Mutating a minibinder against a DUF302 protein

A histidine at the end of a target helix stood out in this site, because the starting binder both surrounded it with side chains and hydrogen-bonded to it through its backbone. The target was a DUF302 domain-containing protein from Bacteroidota, and the binder was a helical minibinder of 90 residues. All structures and binding outcomes here were computed rather than measured.

The target sequence: MKAKGVTIRKSKYAVKETIDRLQSFIEQHGATTYARINQQEEVNNTGGHLLPLEFILFGNPAAGGPIMKNNPLVALELPLKVIAWEDYNQKVWLAYNEGNYIEERYALPHQQGSPLYLDHVIDMILND

The starting design: GKTKKEVLEEAIALLEQAAEEAESEEERKLVEEVIEKAKKKASRNPTREDLEEVRREIRKLVMNPKMSFIVAMFLASAAEAALKEWLESN

Backbone model:
Amino acid sequence: MKAKGVTIRKSKYAVKETIDRLQSFIEQHGATTYARINQQEEVNNTGGHLLPLEFILFGNPAAGGPIMKNNPLVALELPLKVIAWEDYNQKVWLAYNEGNYIEERYALPHQQGSPLYLDHVIDMILND
Amino acid sequence: GKTKKEVLEEAIALLEQAAEEAESEEERKLVEEVIEKAKKKASRNPTREDLEEVRREIRKLVMNPKMSFIVAMFLASAAEAALKEWLESN
């Protein structure tokens, strides 16, 4: 429902399409998708049950390298990651760690336009 | 608070910074086209609609596949954000 340092956004798209749109943006701009995990499928393969939930791990080393140079501990948060899921009311959500949370936790200087801040790109992807 | 001209000039400065970071000449030229449109509006006491139009042009740049990831993220989180935040608060 809520977690410190996490932004949650509503999506009008299904879980798969929500992550498809983000992945398309990432790859069209020359960044790398390192992993995409269908968590529903992974859980269902154990005999368990999960509503749709997907995870995507992505980044650009040219963007992330300078950040990690300041504090290697930030590599626990990089590459960036996003999840999307469907709740029991059939609403779809997307979540990611807040850029200011990462900056504060790892004592990074705040920089306007930092790639740690997903908010505005996510807004553009979810509002066609 | 900032005037329409002041926030537009801030956005122009951020667009100029993005153009300096461009990875290709094509990318740089696309950003420079938006800079020139914005400067023309800034020179003449810009209206709210002028700010909305420049914001729309920046959003088109962010979504343009010719933009590198670094420049697209910067445009979204800095240049577009500055206009969006001002327009929503005013």

That histidine was the target's H29. Binder helix 3 lay against it and the target's F25, D123 and M124, while helix 4 ran from H29 past the target's loop at Q112 and G113 to its H120. Each trial mutated the best design so far, the incumbent, and was compared with it.

Trial 1. The model said S68T left the interface with the target essentially intact. The binder's S68, in the loop before helix 4, only grazed the target's H29, and threonine did likewise. It kept the hydroxyl and apparently had room for its extra methyl group. The starting design remained the incumbent.

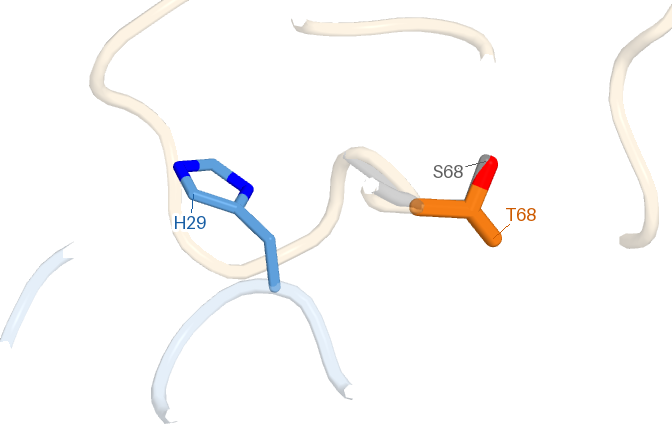
S68T beside the target's H29, with the old side chain in gray, the new one in orange and the target in blue. Here and below, any dashes link polar atoms that lie close in one sampled model; the text counts only contacts that most of the models share.

Trial 2. Against the target, E20K, A82V and K84S together made for a better predicted binder. Position 20, in helix 1, had no lasting target contact either way. In helix 4, the new valine brushed the target's Q112, while shortening residue 84 ended a faint contact with the target's D123 and kept one with H120. Elsewhere, the binder's F69 met the target's F25, and its S77 and E85 gained hydrogen bonds to the target's S114 backbone and H120, respectively. No single mutation could take the credit, and all three were carried forward.

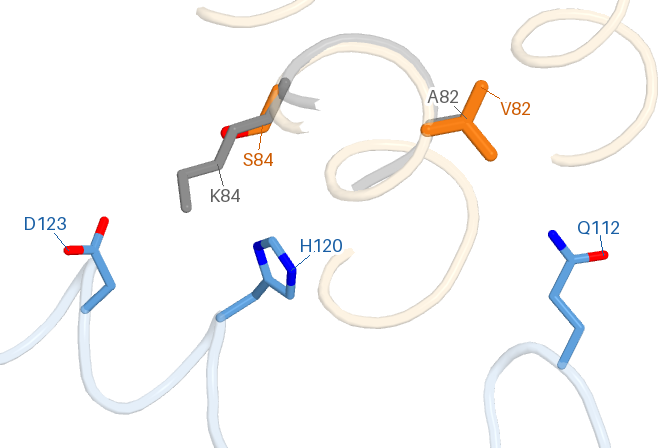
K84S and A82V with the target's Q112, H120 and D123.

Trial 3. Should F74I be made, the prediction ran, recognition of the target would deteriorate. The binder's F74, in helix 4, rested on the target's G113, which isoleucine hardly reached. The binder also lost hydrogen bonds to the target's H29 and G113, and its F69 left the target's F25. Glycine leaves the backbone exposed, and a flat ring of phenylalanine's size probably covered it well. F74 stayed.

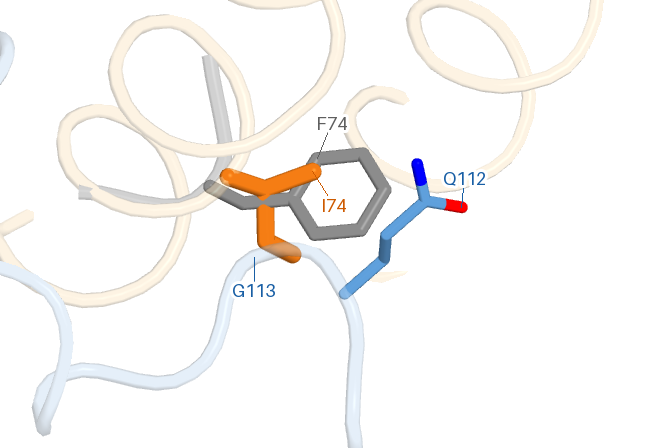
F74I with the target's Q112 and G113.

Trial 4. The model said E21K strengthened the interface with the target. Neither glutamate nor lysine at this helix 1 position held any target contact, so the contacts did not explain the gain. Reversing the charge may have affected long-range electrostatics or the binder's own fold. The mutation joined the incumbent.

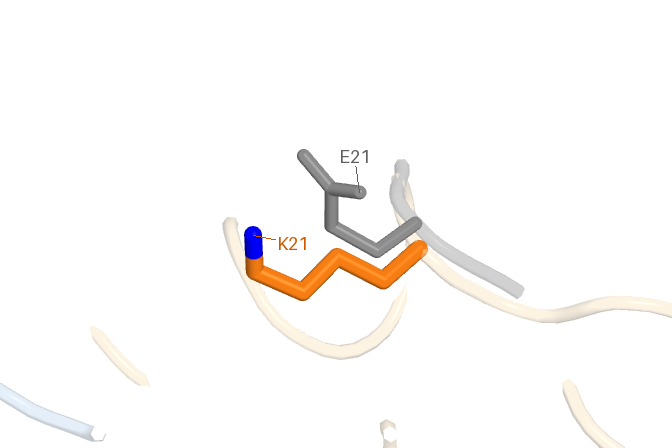
E21K, with no target residue close enough to be drawn.

Trial 5. Against the target, F69Y made for a far worse predicted binder. At the start of helix 4, the binder's F69 nestled among the target's F25, H29, A31 and N60. Tyrosine traded F25 for the target's I26, and further off the binder lost its R59 salt bridge to the target's D128 and its E85 hydrogen bond to the target's H120. A polar hydroxyl was plausibly unwelcome in this niche. The incumbent stood.

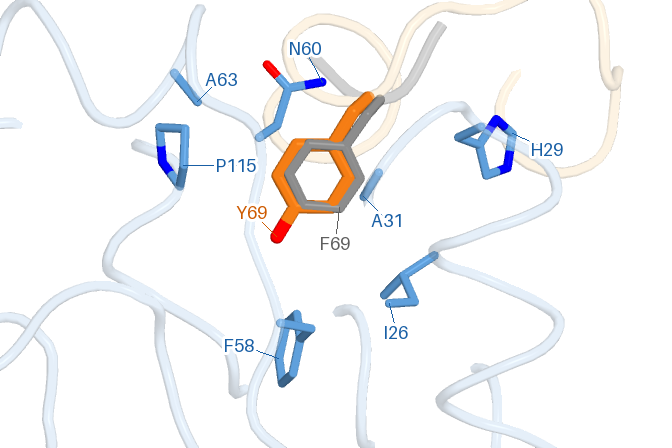
F69Y among target residues including I26, H29, A31 and N60.

Trial 6. Were R55A, R59H and F74W made together, recognition of the target was expected to deteriorate sharply. The binder could no longer be placed reliably. In helix 3, its R55 had made no lasting contact, but R59 had formed salt bridges with the target's D123 and D128, which a shorter, mostly neutral histidine would struggle to replace. Tryptophan also enlarged the ring over the target's G113. This trial could not apportion the blame, and nothing was kept.

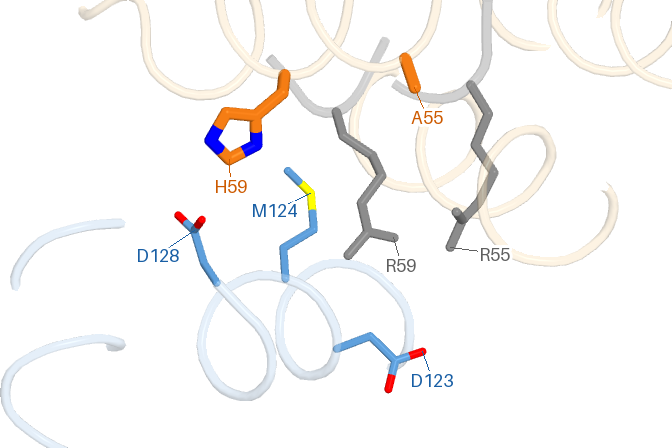
R59H and R55A with the target's D123, M124 and D128.

Trial 7. The model said I70G left the interface about as strong as before. The binder's I70, early in helix 4, had leaned on the target's A62, and glycine gave up that contact. Since a whole side chain could go at so little cost, this hydrophobic contact probably contributed little. The incumbent kept its isoleucine.

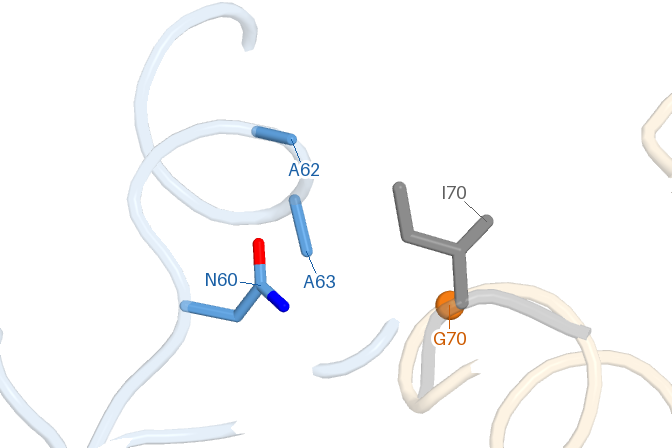
I70G with the target's N60, A62 and A63.

Trial 8. Against the target, S68R, V82L and E85K made for a far worse predicted binder. No trustworthy arrangement of the complex emerged. The binder's S68 and V82 had only skimmed the target's H29 and Q112, whereas its E85 had hydrogen-bonded to the target's H120. Lysine cannot accept a hydrogen bond as glutamate does, but added bulk at the other positions might have mattered as much. All three were discarded.

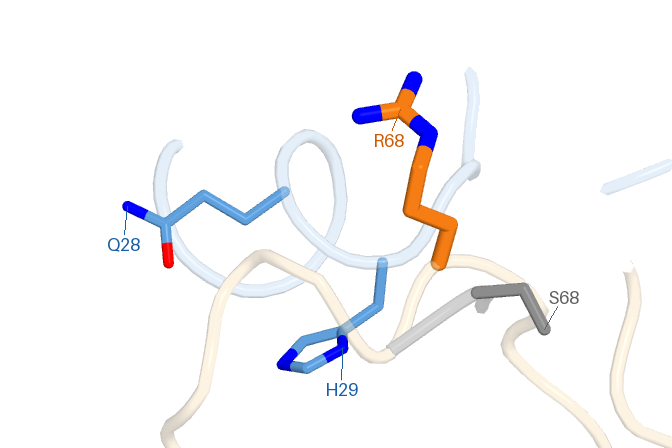
S68R with the target's Q28 and H29.

Trial 9. Should S68N be made, recognition of the target was predicted to deteriorate severely. Asparagine grazed the target's H29 just as serine had, so the local contact offered no explanation. The losses were distant, between the binder's R59, A78 and E85 and the target's D128, Q112 and H120, respectively. Given that threonine was tolerated, this loop may have needed a small hydroxyl side chain to position helix 4. Serine stayed.

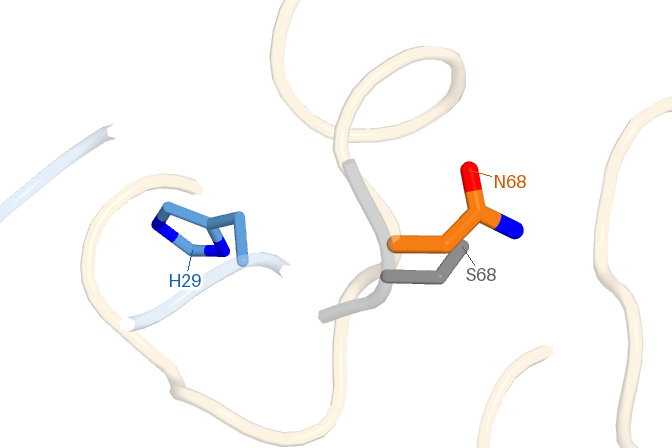
S68N beside the target's H29.

Trial 10. According to the model, L14F left the interface much as it was. From helix 1, leucine and phenylalanine both lay against the target's Q112. The larger ring found no new partner, which suggested that either hydrophobic side chain could cover this spot. The incumbent was unchanged.

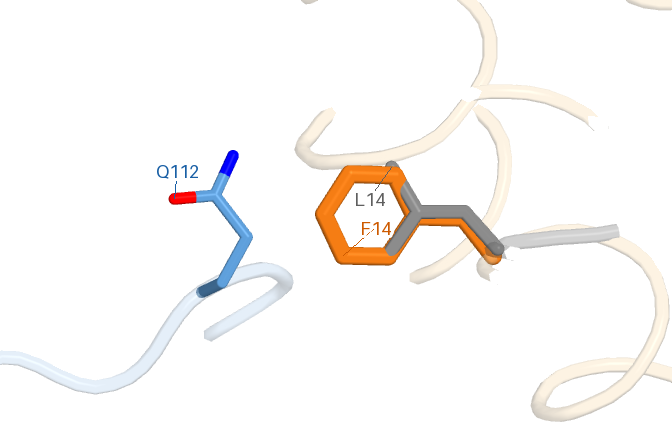
L14F beside the target's Q112.

Trial 11. Against the target, R59H, A72L and A81T made for a much poorer predicted binder. Its position on the target became uncertain. The salt-bridging arginine was gone again, and the helix 4 alanines at 72 and 81, which had sat against the target's H29 and H120, had both grown. Lost charge, crowding or both could have been responsible, and none of the mutations was retained.

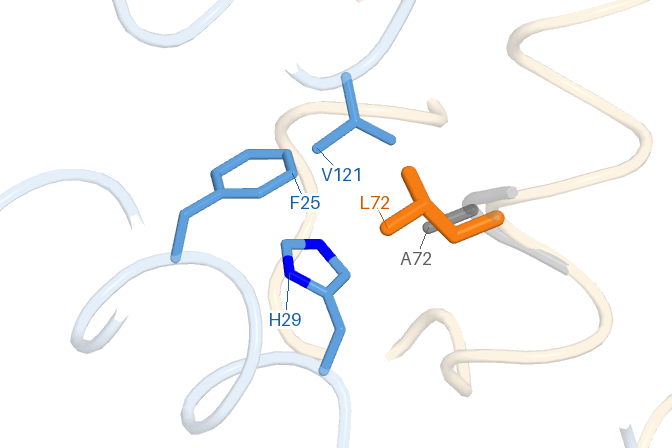
A72L with the target's F25, H29 and V121.

Trial 12. Were F74W made alone, recognition of the target was expected to deteriorate. Tryptophan still covered the target's G113, but the binder's S77 exchanged hydrogen bonds to the target's G113 and S114 backbone for one to that of Y117, and its A76 left the target's V121. With isoleucine also disfavored, the site seemed to want a ring of modest size, and F74 stayed. The loss was smaller than in trial 6, implying that the helix 3 mutations had added to the damage there.

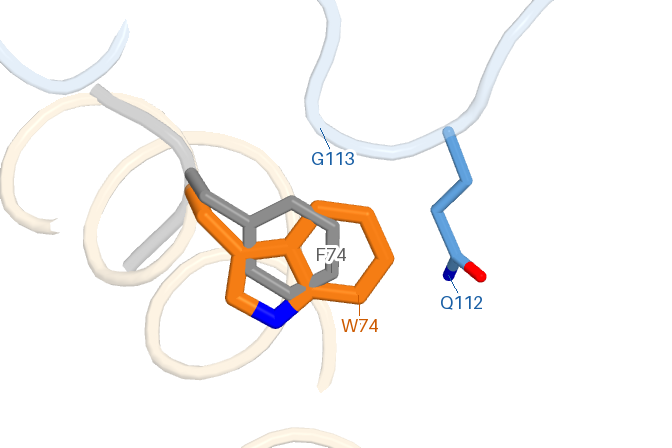
F74W with the target's Q112 and G113.

Trial 13. The model said L75I strengthened the interface with the target. This helix 4 position had no persistent target contact before or after. However, the binder's M63 gained the target's I125 and its I70 gained the target's N60, while its A72 drew away from the target's H29. Branching closer to the backbone may have adjusted how the binder's helices sat together. The mutation was carried forward.

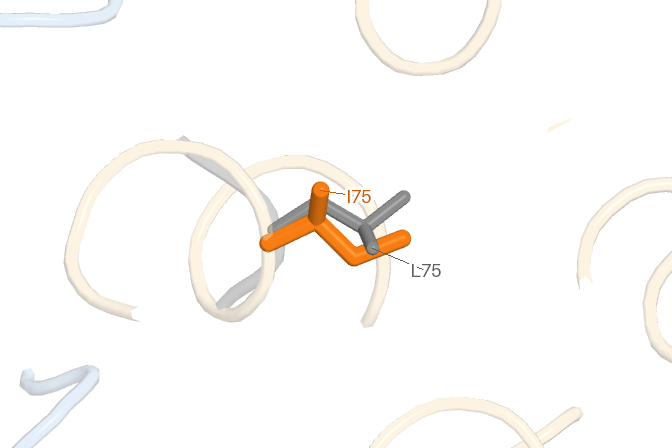
L75I, with no target residue near enough to be drawn.

Trial 14. Against the target, R59M, M63I and E85K made for a far worse predicted binder. The model found no dependable way to seat it. Methionine removed the charge facing the target's D123 and D128, isoleucine shortened the flexible side chain lying among the target's F25, M124 and I125, and lysine replaced a hydrogen-bond partner of the target's H120. Any of these could have hurt, and the incumbent stood.

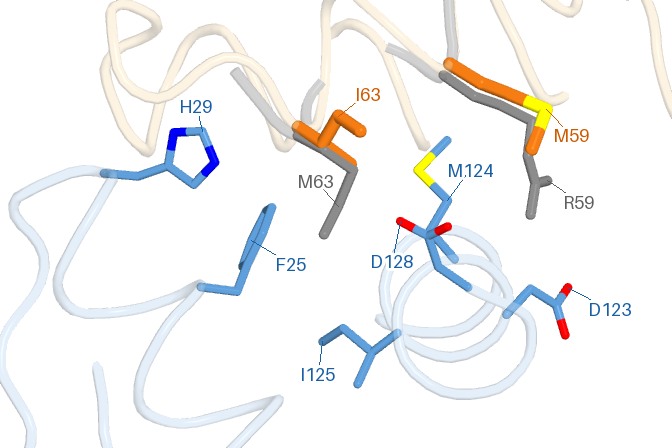
M63I and R59M with target residues including F25, D123, M124, I125 and D128.

Trial 15. Should F69H be made, the prediction ran, recognition of the target would deteriorate greatly. Histidine kept the backbone hydrogen bond with the target's H29 and even added a hydrogen bond to its N60, but lost its F25. The binder's R59 also parted from the target's D128. Both tyrosine and histidine had now added polarity and lost F25, suggesting that a wholly nonpolar ring mattered more than an extra hydrogen bond. F69 stayed.

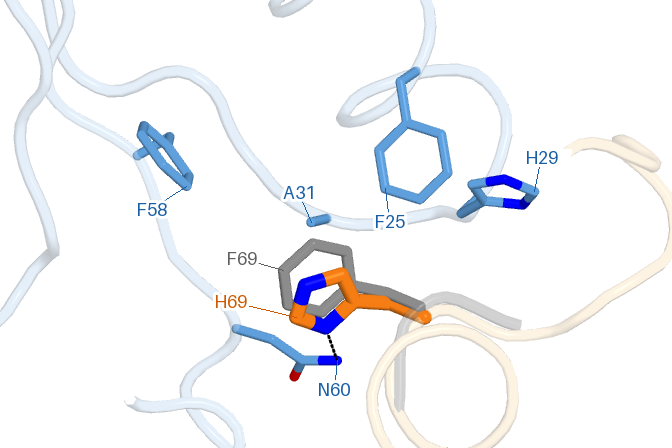
F69H among the target's F25, H29, A31, F58 and N60.

Trial 16. The model said I70V left the interface about as good as before. The binder's isoleucine by now lay against the target's N60, A62 and A63, and valine, one carbon smaller, only brushed them. As with glycine, loosening this patch seemed to cost little. The incumbent again kept I70.

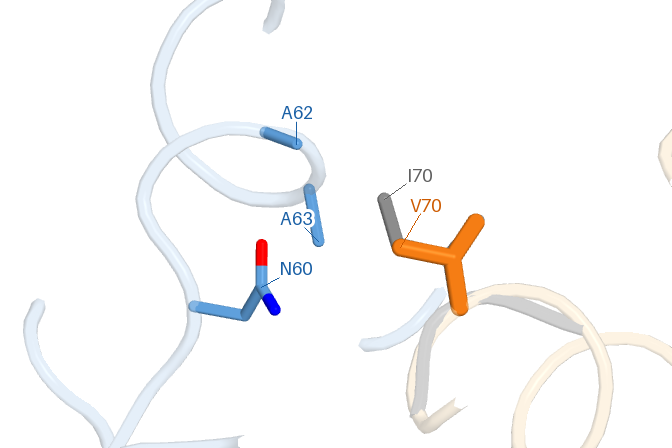
I70V with the target's N60, A62 and A63.

Trial 17. Against the target, V62I, S77Y and A78H made for a much weaker predicted binder. No convincing complex was obtained. The binder's V62 had fitted against the target's F25 and M124, its S77 had hydrogen-bonded to the backbone of the target's S114 and Y117, and its A78 had skimmed the target's Q112 and G113. Large rings so near that loop probably crowded it, although no mutation was tested alone. All were dropped.

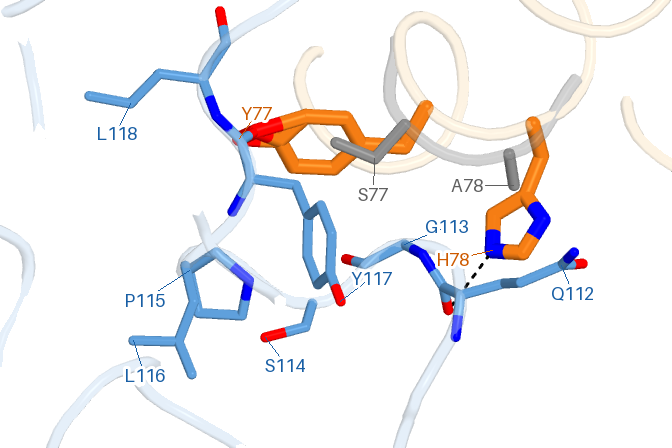
S77Y and A78H along the target's residues Q112 to L118.

Trial 18. Were V62F made, recognition of the target was expected to deteriorate steeply. From helix 3, phenylalanine kept valine's contacts and also reached the target's V121 and I125. But the neighboring binder residue M63 lost the target's F25 and M124, and the binder's R59 lost its bridge to the target's D128. The ring apparently won its contacts by displacing its neighbors, and valine stayed.

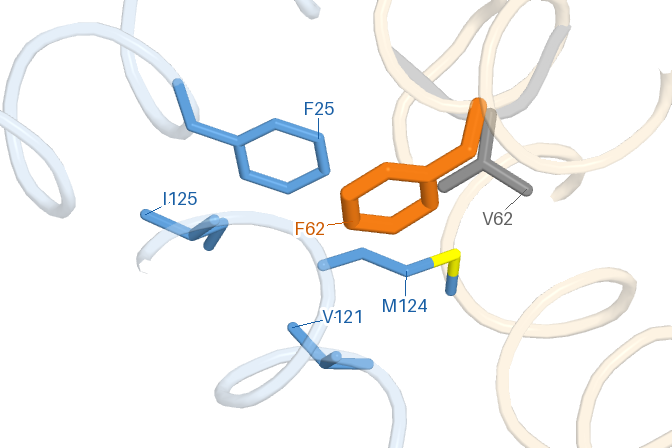
V62F with the target's F25, V121, M124 and I125.

The best design overall was the incumbent from trial 13, carrying E20K, E21K, L75I, A82V and K84S. It was predicted to bind far better than the start, through a confidently modelled interface.

The final design: GKTKKEVLEEAIALLEQAAKKAESEEERKLVEEVIEKAKKKASRNPTREDLEEVRREIRKLVMNPKMSFIVAMFIASAAEAVLSEWLESN

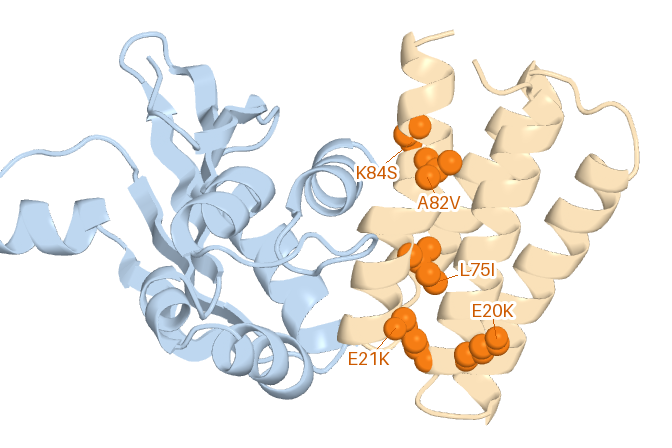
The whole final complex, with the target in pale blue, the binder in pale orange and the side chains that differ from the start as orange spheres.

What, then, did this target want? The predictions favored leaving the central contacts alone, since the gains came from mutations at or beyond the edge of the interface. In helix 3, they favored a compact V62 beside M63 on the target's hydrophobic patch of F25, M124 and I125. They also appeared to favor R59 opposite the target's D123 and D128, though the binder's R59 and M63 were only ever changed in combinations.

In helix 4, the predictions favored phenylalanine at 69, against the target's F25 and H29, and at 74, over its G113. On the weaker evidence of contacts and combined mutations, they favored a small hydrogen-bond donor at 77 for the target's loop backbone and glutamate at 85 for its H120. Binder positions 14 and 70 tolerated the changes tried, and 68 accepted serine or threonine. The changes the predictions argued against were asparagine at 68, polar rings at 69, a branched chain or larger ring at 74, and aromatic bulk at 62.